Designing a minibinder against a NifU family protein

The target is the SUF system NifU family Fe-S cluster assembly protein from Lactobacillales.

Target sequence: MGLSKLNQLYRYVIMEHNEHPQHFGLKETENSYLIEMHNPSCGDEITVELIFDQDKQYIEETRFTGQGCAISKASASMMTQVFQGIALEEAKRRADLFSQMVLGQEGDYSSLGDAAILEVVQTFPARINCATLAWKAVQNFDETSSDTHRREEIK

Starting binder: QDEEREREILFRMFEDLWIQLMIGAAEAKEMDDELREEFRSIEGKLEEVDEEFRRLRIGEDFDVEEFRELLRRIEEAFEEFLERLEEEQ

Backbone model:
């Protein structure tokens, strides 16, 4: 119906993540940190849960819940897979990389998995905050804080 | 209830259309200037609907008939664009 076969696949992947998101729902374990992210421009709200190992060095699991546009939810879903089992500092680096990608900077985005599809967002500045909402929770995460539940707004 | 179901259907249609247009932007970069300008016109219409949609999501009720008509107009423009894209190939 007009779009290339590759772009039809990308559309399918994005819609699948939106309708059947990965790691949707919070567990709230003893090692959980909750970050509520709010996009004041459109009212999107995503709560990201980071579940760490005992030393708070590795992310054993990322989960999320919330309400938002398809891009916000799909991006959060993709992010949970990208952070599986990696060091917190690597997750922060990947969150920075994701932001660079949707802002149109060139680079190697292979570490972003399915989320690399969202590179297309760069042509629609109004949707950049939708795409980055969940990732900002990790990018800005303060591992030295004892606060296990924070609320933040995307700038 | 029927209105709530209709709103859900319309939101899903809007998100799907938005995703198609966003992905289609990559193909527009490889087009001649006339097609690229036409695509930008469709983008502009979608951004107008997107701004209206954001206001409605911030806790305002929305007019189902008005939203349906906005989506219909964008769908028609996009289908015309896709038809012309095929003619240029």
């Amino acid at each position: 119906m007009g779009l290339s076969k590759l772009n039809q696949l990308y559309r399918y992947v994005i819609m699948e993540h939106n309708e059947h998101p990965q790691h949707f729902g919070l567990k709230e374990t003893e090692n959980s940190y909750l970050i509520e992210m709010h996009n004041p421009s459109c009212g999107d709200e995503i709560t990201v849960e980071l579940i760490f190992d005992q030393d708070k060095q590795y992310i054993e699991e990322t989960r999320f819940t919330g309400q938002g546009c398809a891009i916000s939810k799909a991006s959060a879903s993709m992010m949970t897979q990208v952070f599986q089992g990696i060091a917190l500092e690597e997750a922060k680096r990947r969150a920075d990389l994701f932001s660079q990608m949707v802002l149109g900077q060139e680079g190697d985005y292979s570490s972003l998995g399915d989320a690399a599809i969202l590179e297309v967002v760069q042509t629609f500045p109004a949707r950049i905050n939708c795409a980055t909402l969940a990732w900002k929770a990790v990018q800005n995460f303060d591992e030295t804080s004892s606060d296990t539940h924070r609320r933040e707004e995307i700038k | 209830q029927d209105e709530e179901r209709e709103r859900e259907i319309l939101f899903r249609m809007f998100e799907d259309l938005w995703i198609q247009l966003m992905i289609g932007a990559a193909e527009a970069k490889e087009m001649d200037d006339e097609l690229r300008e036409e695509f930008r016109s469709i983008e502009g219409k979608l951004e107008e609907v997107d701004e209206e949609f954001r206001r409605l999501r911030i806790g305002e009720d929305f007019d189902v008939e008005e939203f349906r008509e906005l989506l219909r107009r964008i769908e028609e423009a996009f289908e015309e664009f896709l038809e012309r894209l095929e003619e240029e190939q």

All structures and binding outcomes here are predictions drawn from modeled interfaces, not measurements.

Round 1. The starting binder is the first reference, the best design so far. The swap p.Asp16Met replaces a first-helix residue that forms a salt bridge with target Arg11 and rests against target Met15. Predicted affinity falls, and the swap is dropped. The variant cannot be placed reliably on the target. Methionine offers no charge to pair with arginine, which probably explains the loss.

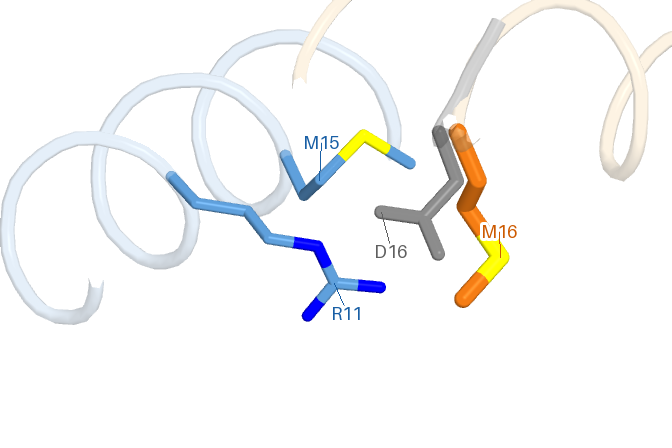
The p.Asp16Met swap beside target Arg11 and Met15, with the old side chain gray, the new one orange and target residues blue. Here and below, any dashes link polar atoms that lie close in one sampled model; a bond that most other predictions lack is treated as absent in the text.

Round 2. In the binder's second helix, p.Arg54Ile replaces an arginine that touches target Cys42 and lies near the like charge of target Arg127. Predicted affinity holds steady, so the reference stays. Isoleucine keeps the Cys42 contact, and removing the neighboring positive charge brings no evident benefit.

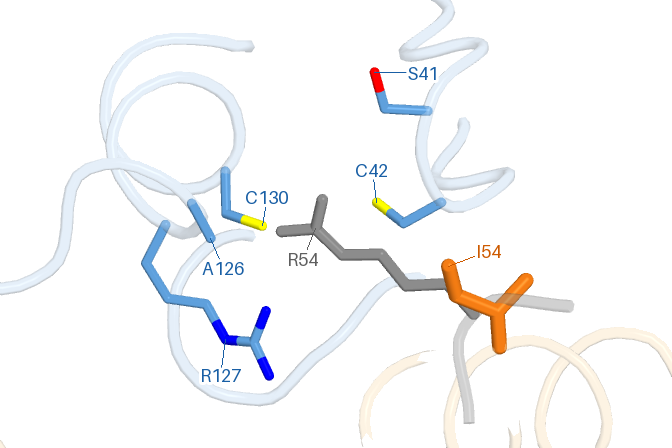
The p.Arg54Ile swap with target Cys42 and Arg127.

Round 3. The swap p.Trp18Tyr changes a first-helix ring that lies against target Phe124 and Arg127. Predicted affinity rises, and this variant becomes the reference. Tyrosine touches the same residues, while binder Glu15 loses a hydrogen bond to the backbone of target Ala70. The contacts do not explain the gain, though a smaller, more polar side chain may sit better beside the arginine.

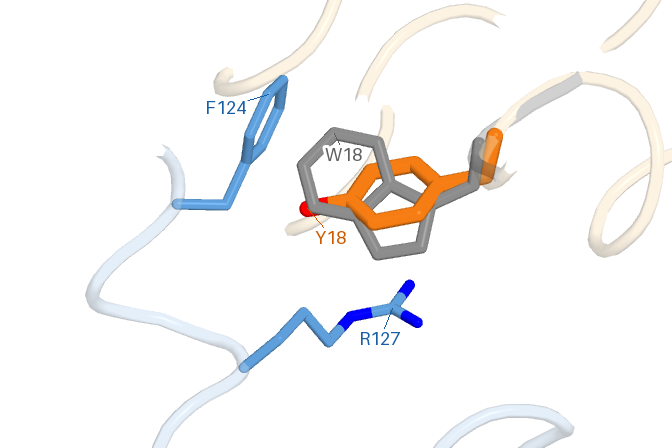
The p.Trp18Tyr swap with target Phe124 and Arg127.

Round 4. Next comes p.Glu15Arg + p.Arg54Lys. Binder Glu15 touches target Ala70 and forms a salt bridge with target Arg127, while binder Arg54 meets target Cys42. Predicted affinity falls sharply, and both swaps are discarded. No dependable pose emerges. The likelier cause is the charge reversal at position 15, which would turn attraction to Arg127 into repulsion, but it is not tested alone.

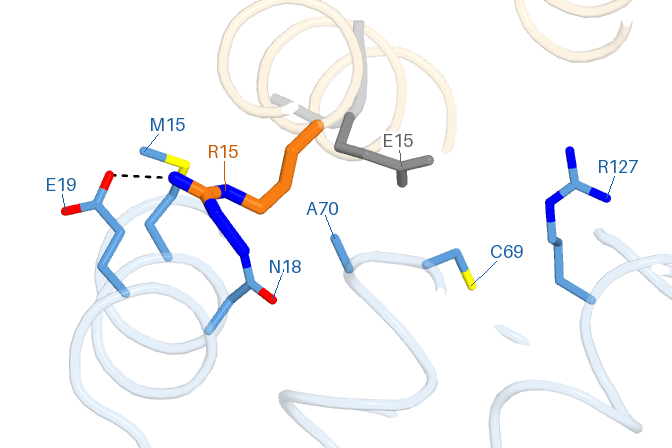
The p.Glu15Arg swap with target Cys69, Ala70 and Arg127.

Round 5. With p.Ile23Phe, a ring replaces a first-helix side chain nestled against target Asn7, Tyr10 and Arg11. The result is a rise in predicted affinity and a new reference. Phenylalanine retains those neighbors and also reaches target Leu3, Ile14 and Val120, apparently filling a largely hydrophobic hollow more completely. Binder Glu15 regains its bond to target Ala70, and the backbone of binder Met22 hydrogen-bonds to target Thr123.

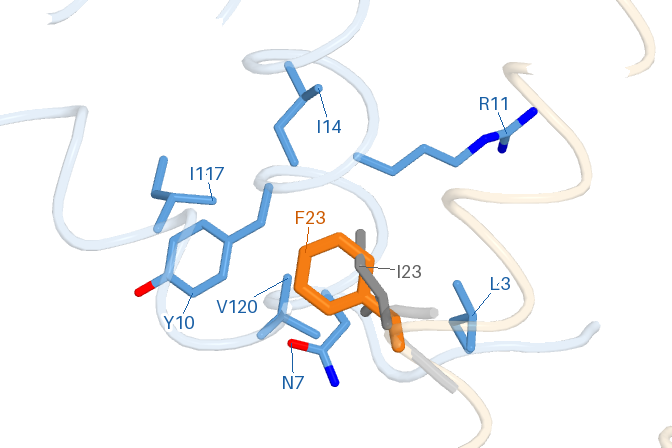
The p.Ile23Phe swap among target Leu3, Asn7, Tyr10, Arg11, Ile14 and Val120.

Round 6. In p.Phe14His + p.Glu86Gly, the outgoing phenylalanine only grazes target Arg127, and the glutamate, in the binder's third helix, leans on target Met1. Predicted affinity is essentially unchanged, and neither swap is kept. Histidine remains at the fringe of Arg127, and glycine scarcely reaches Met1. Both positions seem peripheral.

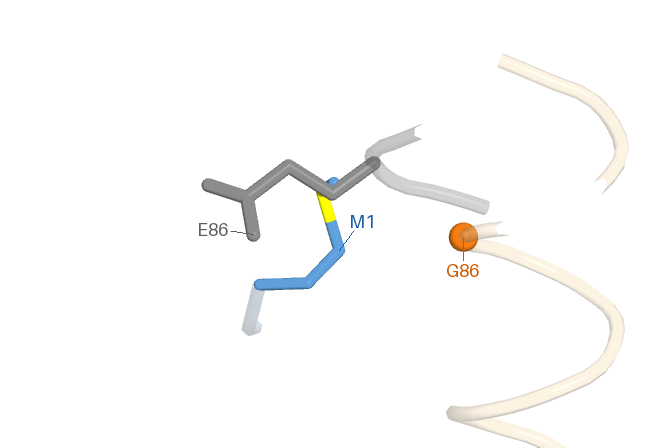
The p.Glu86Gly swap near target Met1.

Round 7. The swap p.Glu43Lys reverses the charge of a second-helix residue lying against target Phe124. Predicted affinity rises, so the reference now carries Lys43. Lysine preserves the ring contact and adds a hydrogen bond to the backbone of target Thr123. This plausibly accounts for the gain, since its amino group can donate to a backbone carbonyl, as a charged glutamate cannot.

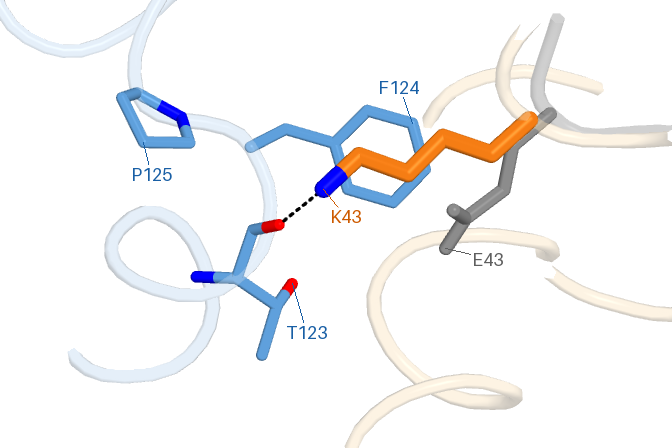
The p.Glu43Lys swap with target Thr123, Phe124 and Pro125.

Round 8. The pair p.Tyr18Glu + p.Ile58Leu alters the binder ring beside target Phe124 and Arg127, along with a second-helix residue that has no lasting target contact. Predicted affinity rises, and both swaps enter the reference. Glu18 keeps the ring's neighbors and forms a salt bridge with Arg127, while Leu58 stays off the target. Binder Glu15 gives up its own bridge to Arg127, and binder Arg57 loses one to target Asp44. Glu18 may be the better-placed partner for Arg127, though Leu58 could also contribute.

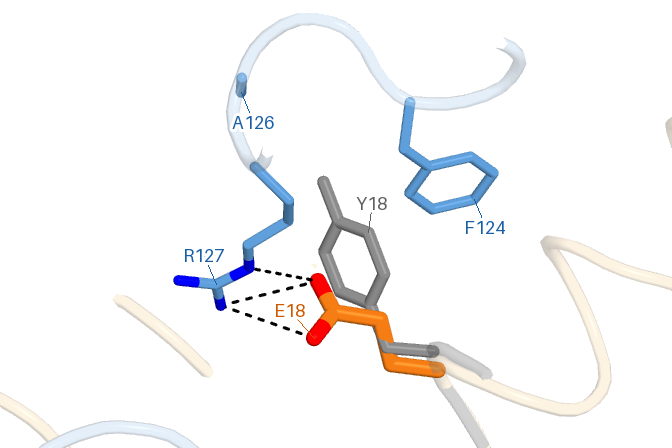
The p.Tyr18Glu swap with target Phe124 and Arg127.

Round 9. In p.Phe14Trp + p.Glu86Gln, the original binder residues merely brush target Arg127 and Met1, respectively. Predicted affinity stays level, and the reference stands. Tryptophan gets no better hold on Arg127. Glutamine hydrogen-bonds to the backbone of target Gly2, but binder Asp50 loses its bridge to Arg127 and binder Met22 leaves target Val120, perhaps canceling any benefit.

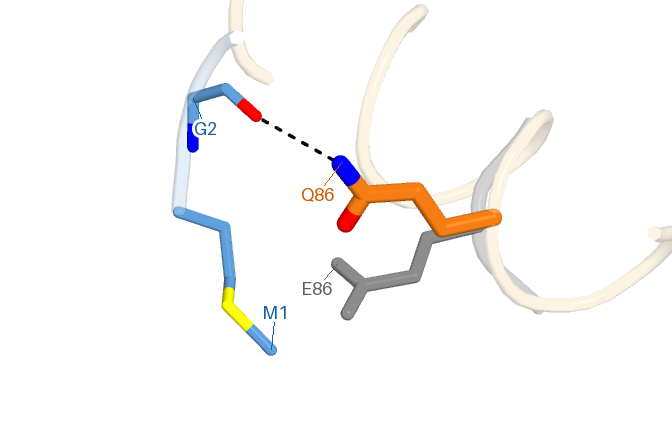
The p.Glu86Gln swap with target Met1 and Gly2.

Round 10. The swap p.Met22Leu changes a first-helix residue surrounded by target Ile71, Val120, Val121, Phe124 and Arg127. Predicted affinity falls, so methionine is retained. Leucine keeps the hydrophobic neighbors but misses Arg127, and binder Glu18 slips away from Phe124. The pocket seems to suit a long, flexible chain better than a shorter, branched one.

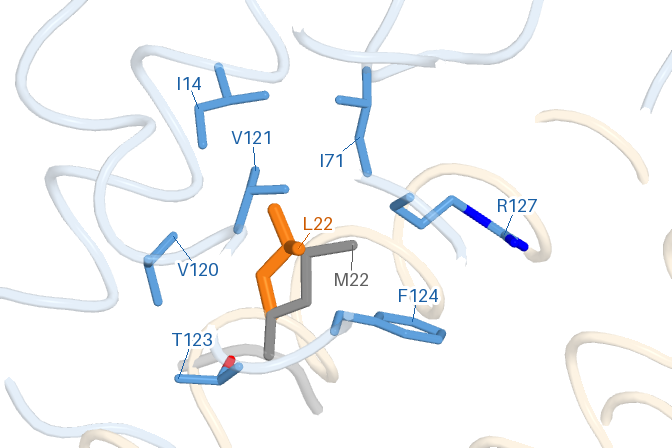
The p.Met22Leu swap among target Ile71, Val120, Val121, Phe124 and Arg127.

Round 11. In p.Leu21Phe + p.Glu86Asp, the first-helix leucine rests on target Phe124 and the glutamate skims target Met1. A fall in predicted affinity rules out the pair. Phe21 still meets Phe124, and Asp86 touches Met1 and bonds to the backbone of target Gly2. Binder Asp16 and Glu27, however, lose their packing against target Met15 and Ser4, respectively. Earlier changes at position 86 seemed harmless, so the bulkier ring is the likelier, though unproven, cause.

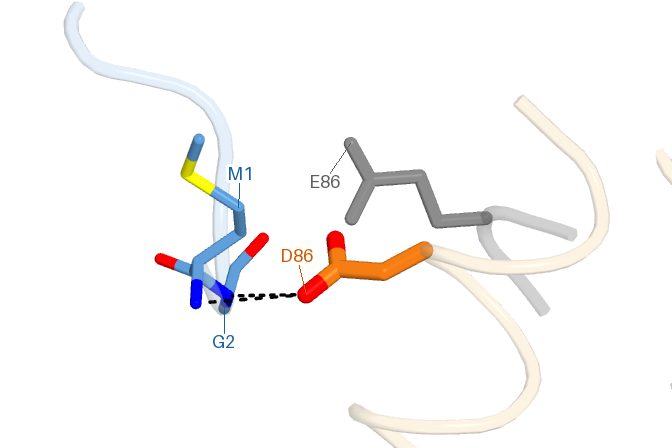
The p.Glu86Asp swap with target Met1 and Gly2.

Round 12. The swap p.Leu21His, made alone, replaces the same binder leucine beside target Phe124. Predicted affinity falls steeply, and the reference keeps leucine. The modeled complex has no trustworthy arrangement, so new contacts cannot be read. A polar ring probably substitutes poorly for an aliphatic side chain here.

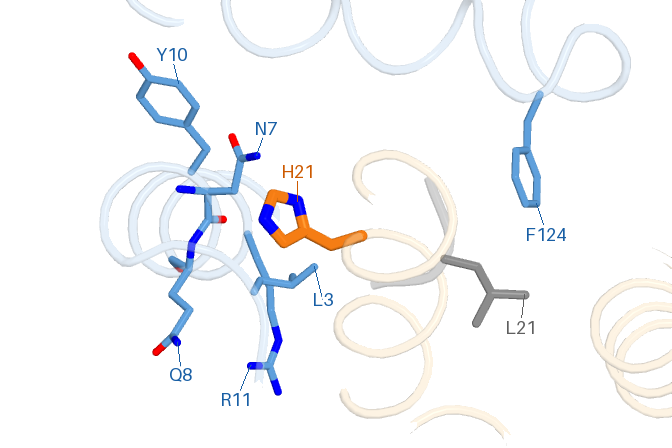
The p.Leu21His swap, overlaid on the earlier design's pose, with target Tyr10, Arg11 and Phe124.

Round 13. In p.Glu18Gln + p.Ala25Asn, the binder's glutamate touches target Phe124 and pairs with target Arg127, while its alanine sits against target Thr123. Predicted affinity falls a long way, and neither swap survives. Gln18 touches Arg127 but loses the salt bridge and Phe124. Asn25 still meets Thr123, but the backbone of binder Met22 no longer bonds to it. Lost charge, crowding at Thr123 or both could be responsible.

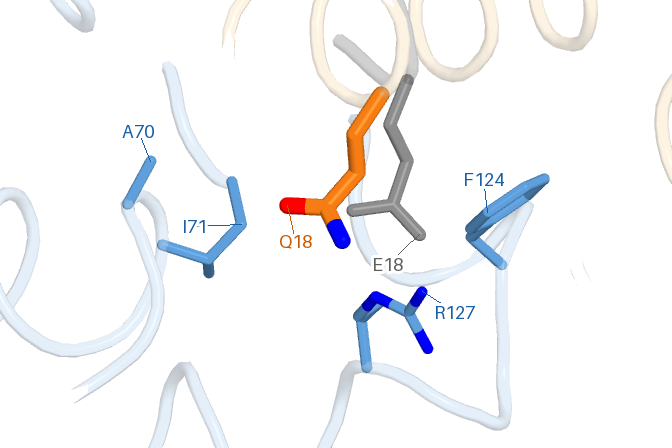
The p.Glu18Gln swap with target Phe124 and Arg127.

Round 14. The combination is p.Phe11Ala + p.Glu27Arg + p.Arg40Tyr + p.Glu79Gln. Of these binder residues, only Glu27 engages the target steadily, touching Leu3 and hydrogen-bonding to Ser4 and Asn7. Predicted affinity rises, and all the swaps pass into the reference. Arg27 only skims the target's N-terminal stretch, and the others remain out of contact. Elsewhere, binder Ile19 gains target Ile71, binder Glu47 gains target Phe124, and binder Lys43 recovers a bond to target Thr123 that had lapsed. The binder may seat itself better, but no single swap can be credited.

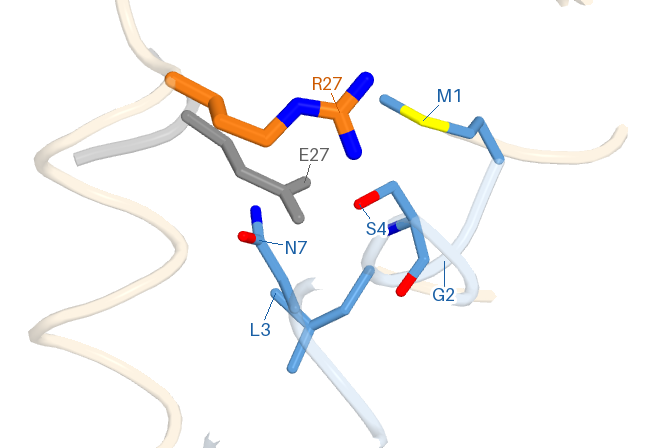
The p.Glu27Arg swap with target Met1, Gly2, Leu3, Ser4 and Asn7.

Round 15. The set p.Asp16Leu + p.Phe23Arg + p.Lys43Glu + p.Glu87Lys replaces the binder's partner for target Arg11, its ring near target Tyr10, its donor to target Thr123 and a residue away from the interface. Predicted affinity falls heavily, and the set is abandoned. The binder shifts on the target. Leu16 only brushes target Met15, Arg23 finds no stable partner, Glu43 keeps just target Phe124, and Lys87 stays clear. Earlier single swaps suggest that the losses at positions 16, 23 and 43 could each contribute.

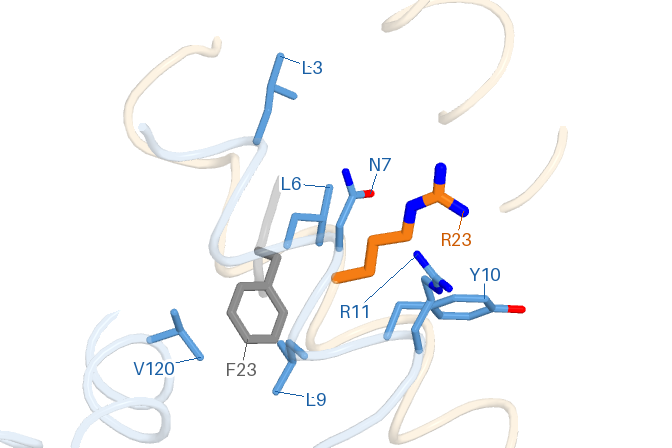
The p.Phe23Arg swap with target Asn7, Tyr10, Arg11 and Val120.

Round 16. The swap p.Glu88Ala trims a third-helix residue with no persistent target contact. Predicted affinity hardly moves, and the reference is unchanged. Alanine also stays clear of the target, which probably explains the indifference.

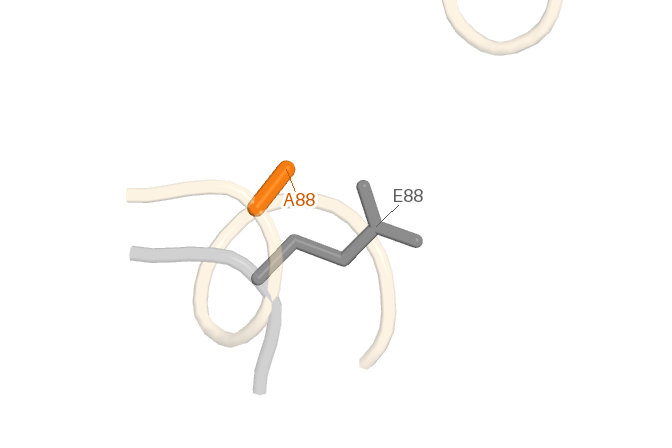
The p.Glu88Ala swap, with no target residue near enough to be drawn.

The best design is the reference from round 14. It carries p.Phe11Ala + p.Trp18Glu + p.Ile23Phe + p.Glu27Arg + p.Arg40Tyr + p.Glu43Lys + p.Ile58Leu + p.Glu79Gln, its interface is modeled with confidence, and its predicted affinity is far above that of the starting binder.

Final binder: QDEEREREILARMFEDLEIQLMFGAARAKEMDDELREEFYSIKGKLEEVDEEFRRLRLGEDFDVEEFRELLRRIEEAFQEFLERLEEEQ

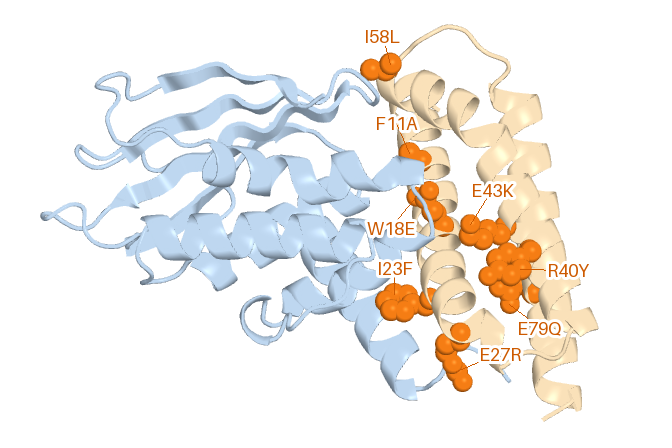
The final complex, with the target pale blue, the binder pale orange and side chains that differ from the start as orange spheres.

For this target, the predictions favor a first helix with a hydrophobic center. Binder Phe23 supplies a large ring near target Tyr10, Ile14 and Val120, and binder Met22 threads a flexible chain among target Ile71, Val121 and Phe124. Binder Ile19 and Leu21 add aliphatic packing, and binder Ala25 fits against target Thr123.

Around that center, the predictions favor complementary polar groups. Binder Asp16 pairs with target Arg11, binder Glu18 and Asp50 with target Arg127, and binder Arg12 and Arg57 with target Glu19 and Asp44, respectively. Binder Glu15 and Lys43 bond to the target backbone at Ala70 and Thr123. Binder positions 14, 54, 86 and 88 appear tolerant, and the hydrogen bonds from position 27 seem dispensable.

The models argue against removing the acid at binder position 16, putting histidine at 21 or using leucine at 22. With less certainty, because these swaps came in combinations, they also discourage arginine at 15 or 23, glutamine at 18, phenylalanine at 21 and asparagine at 25.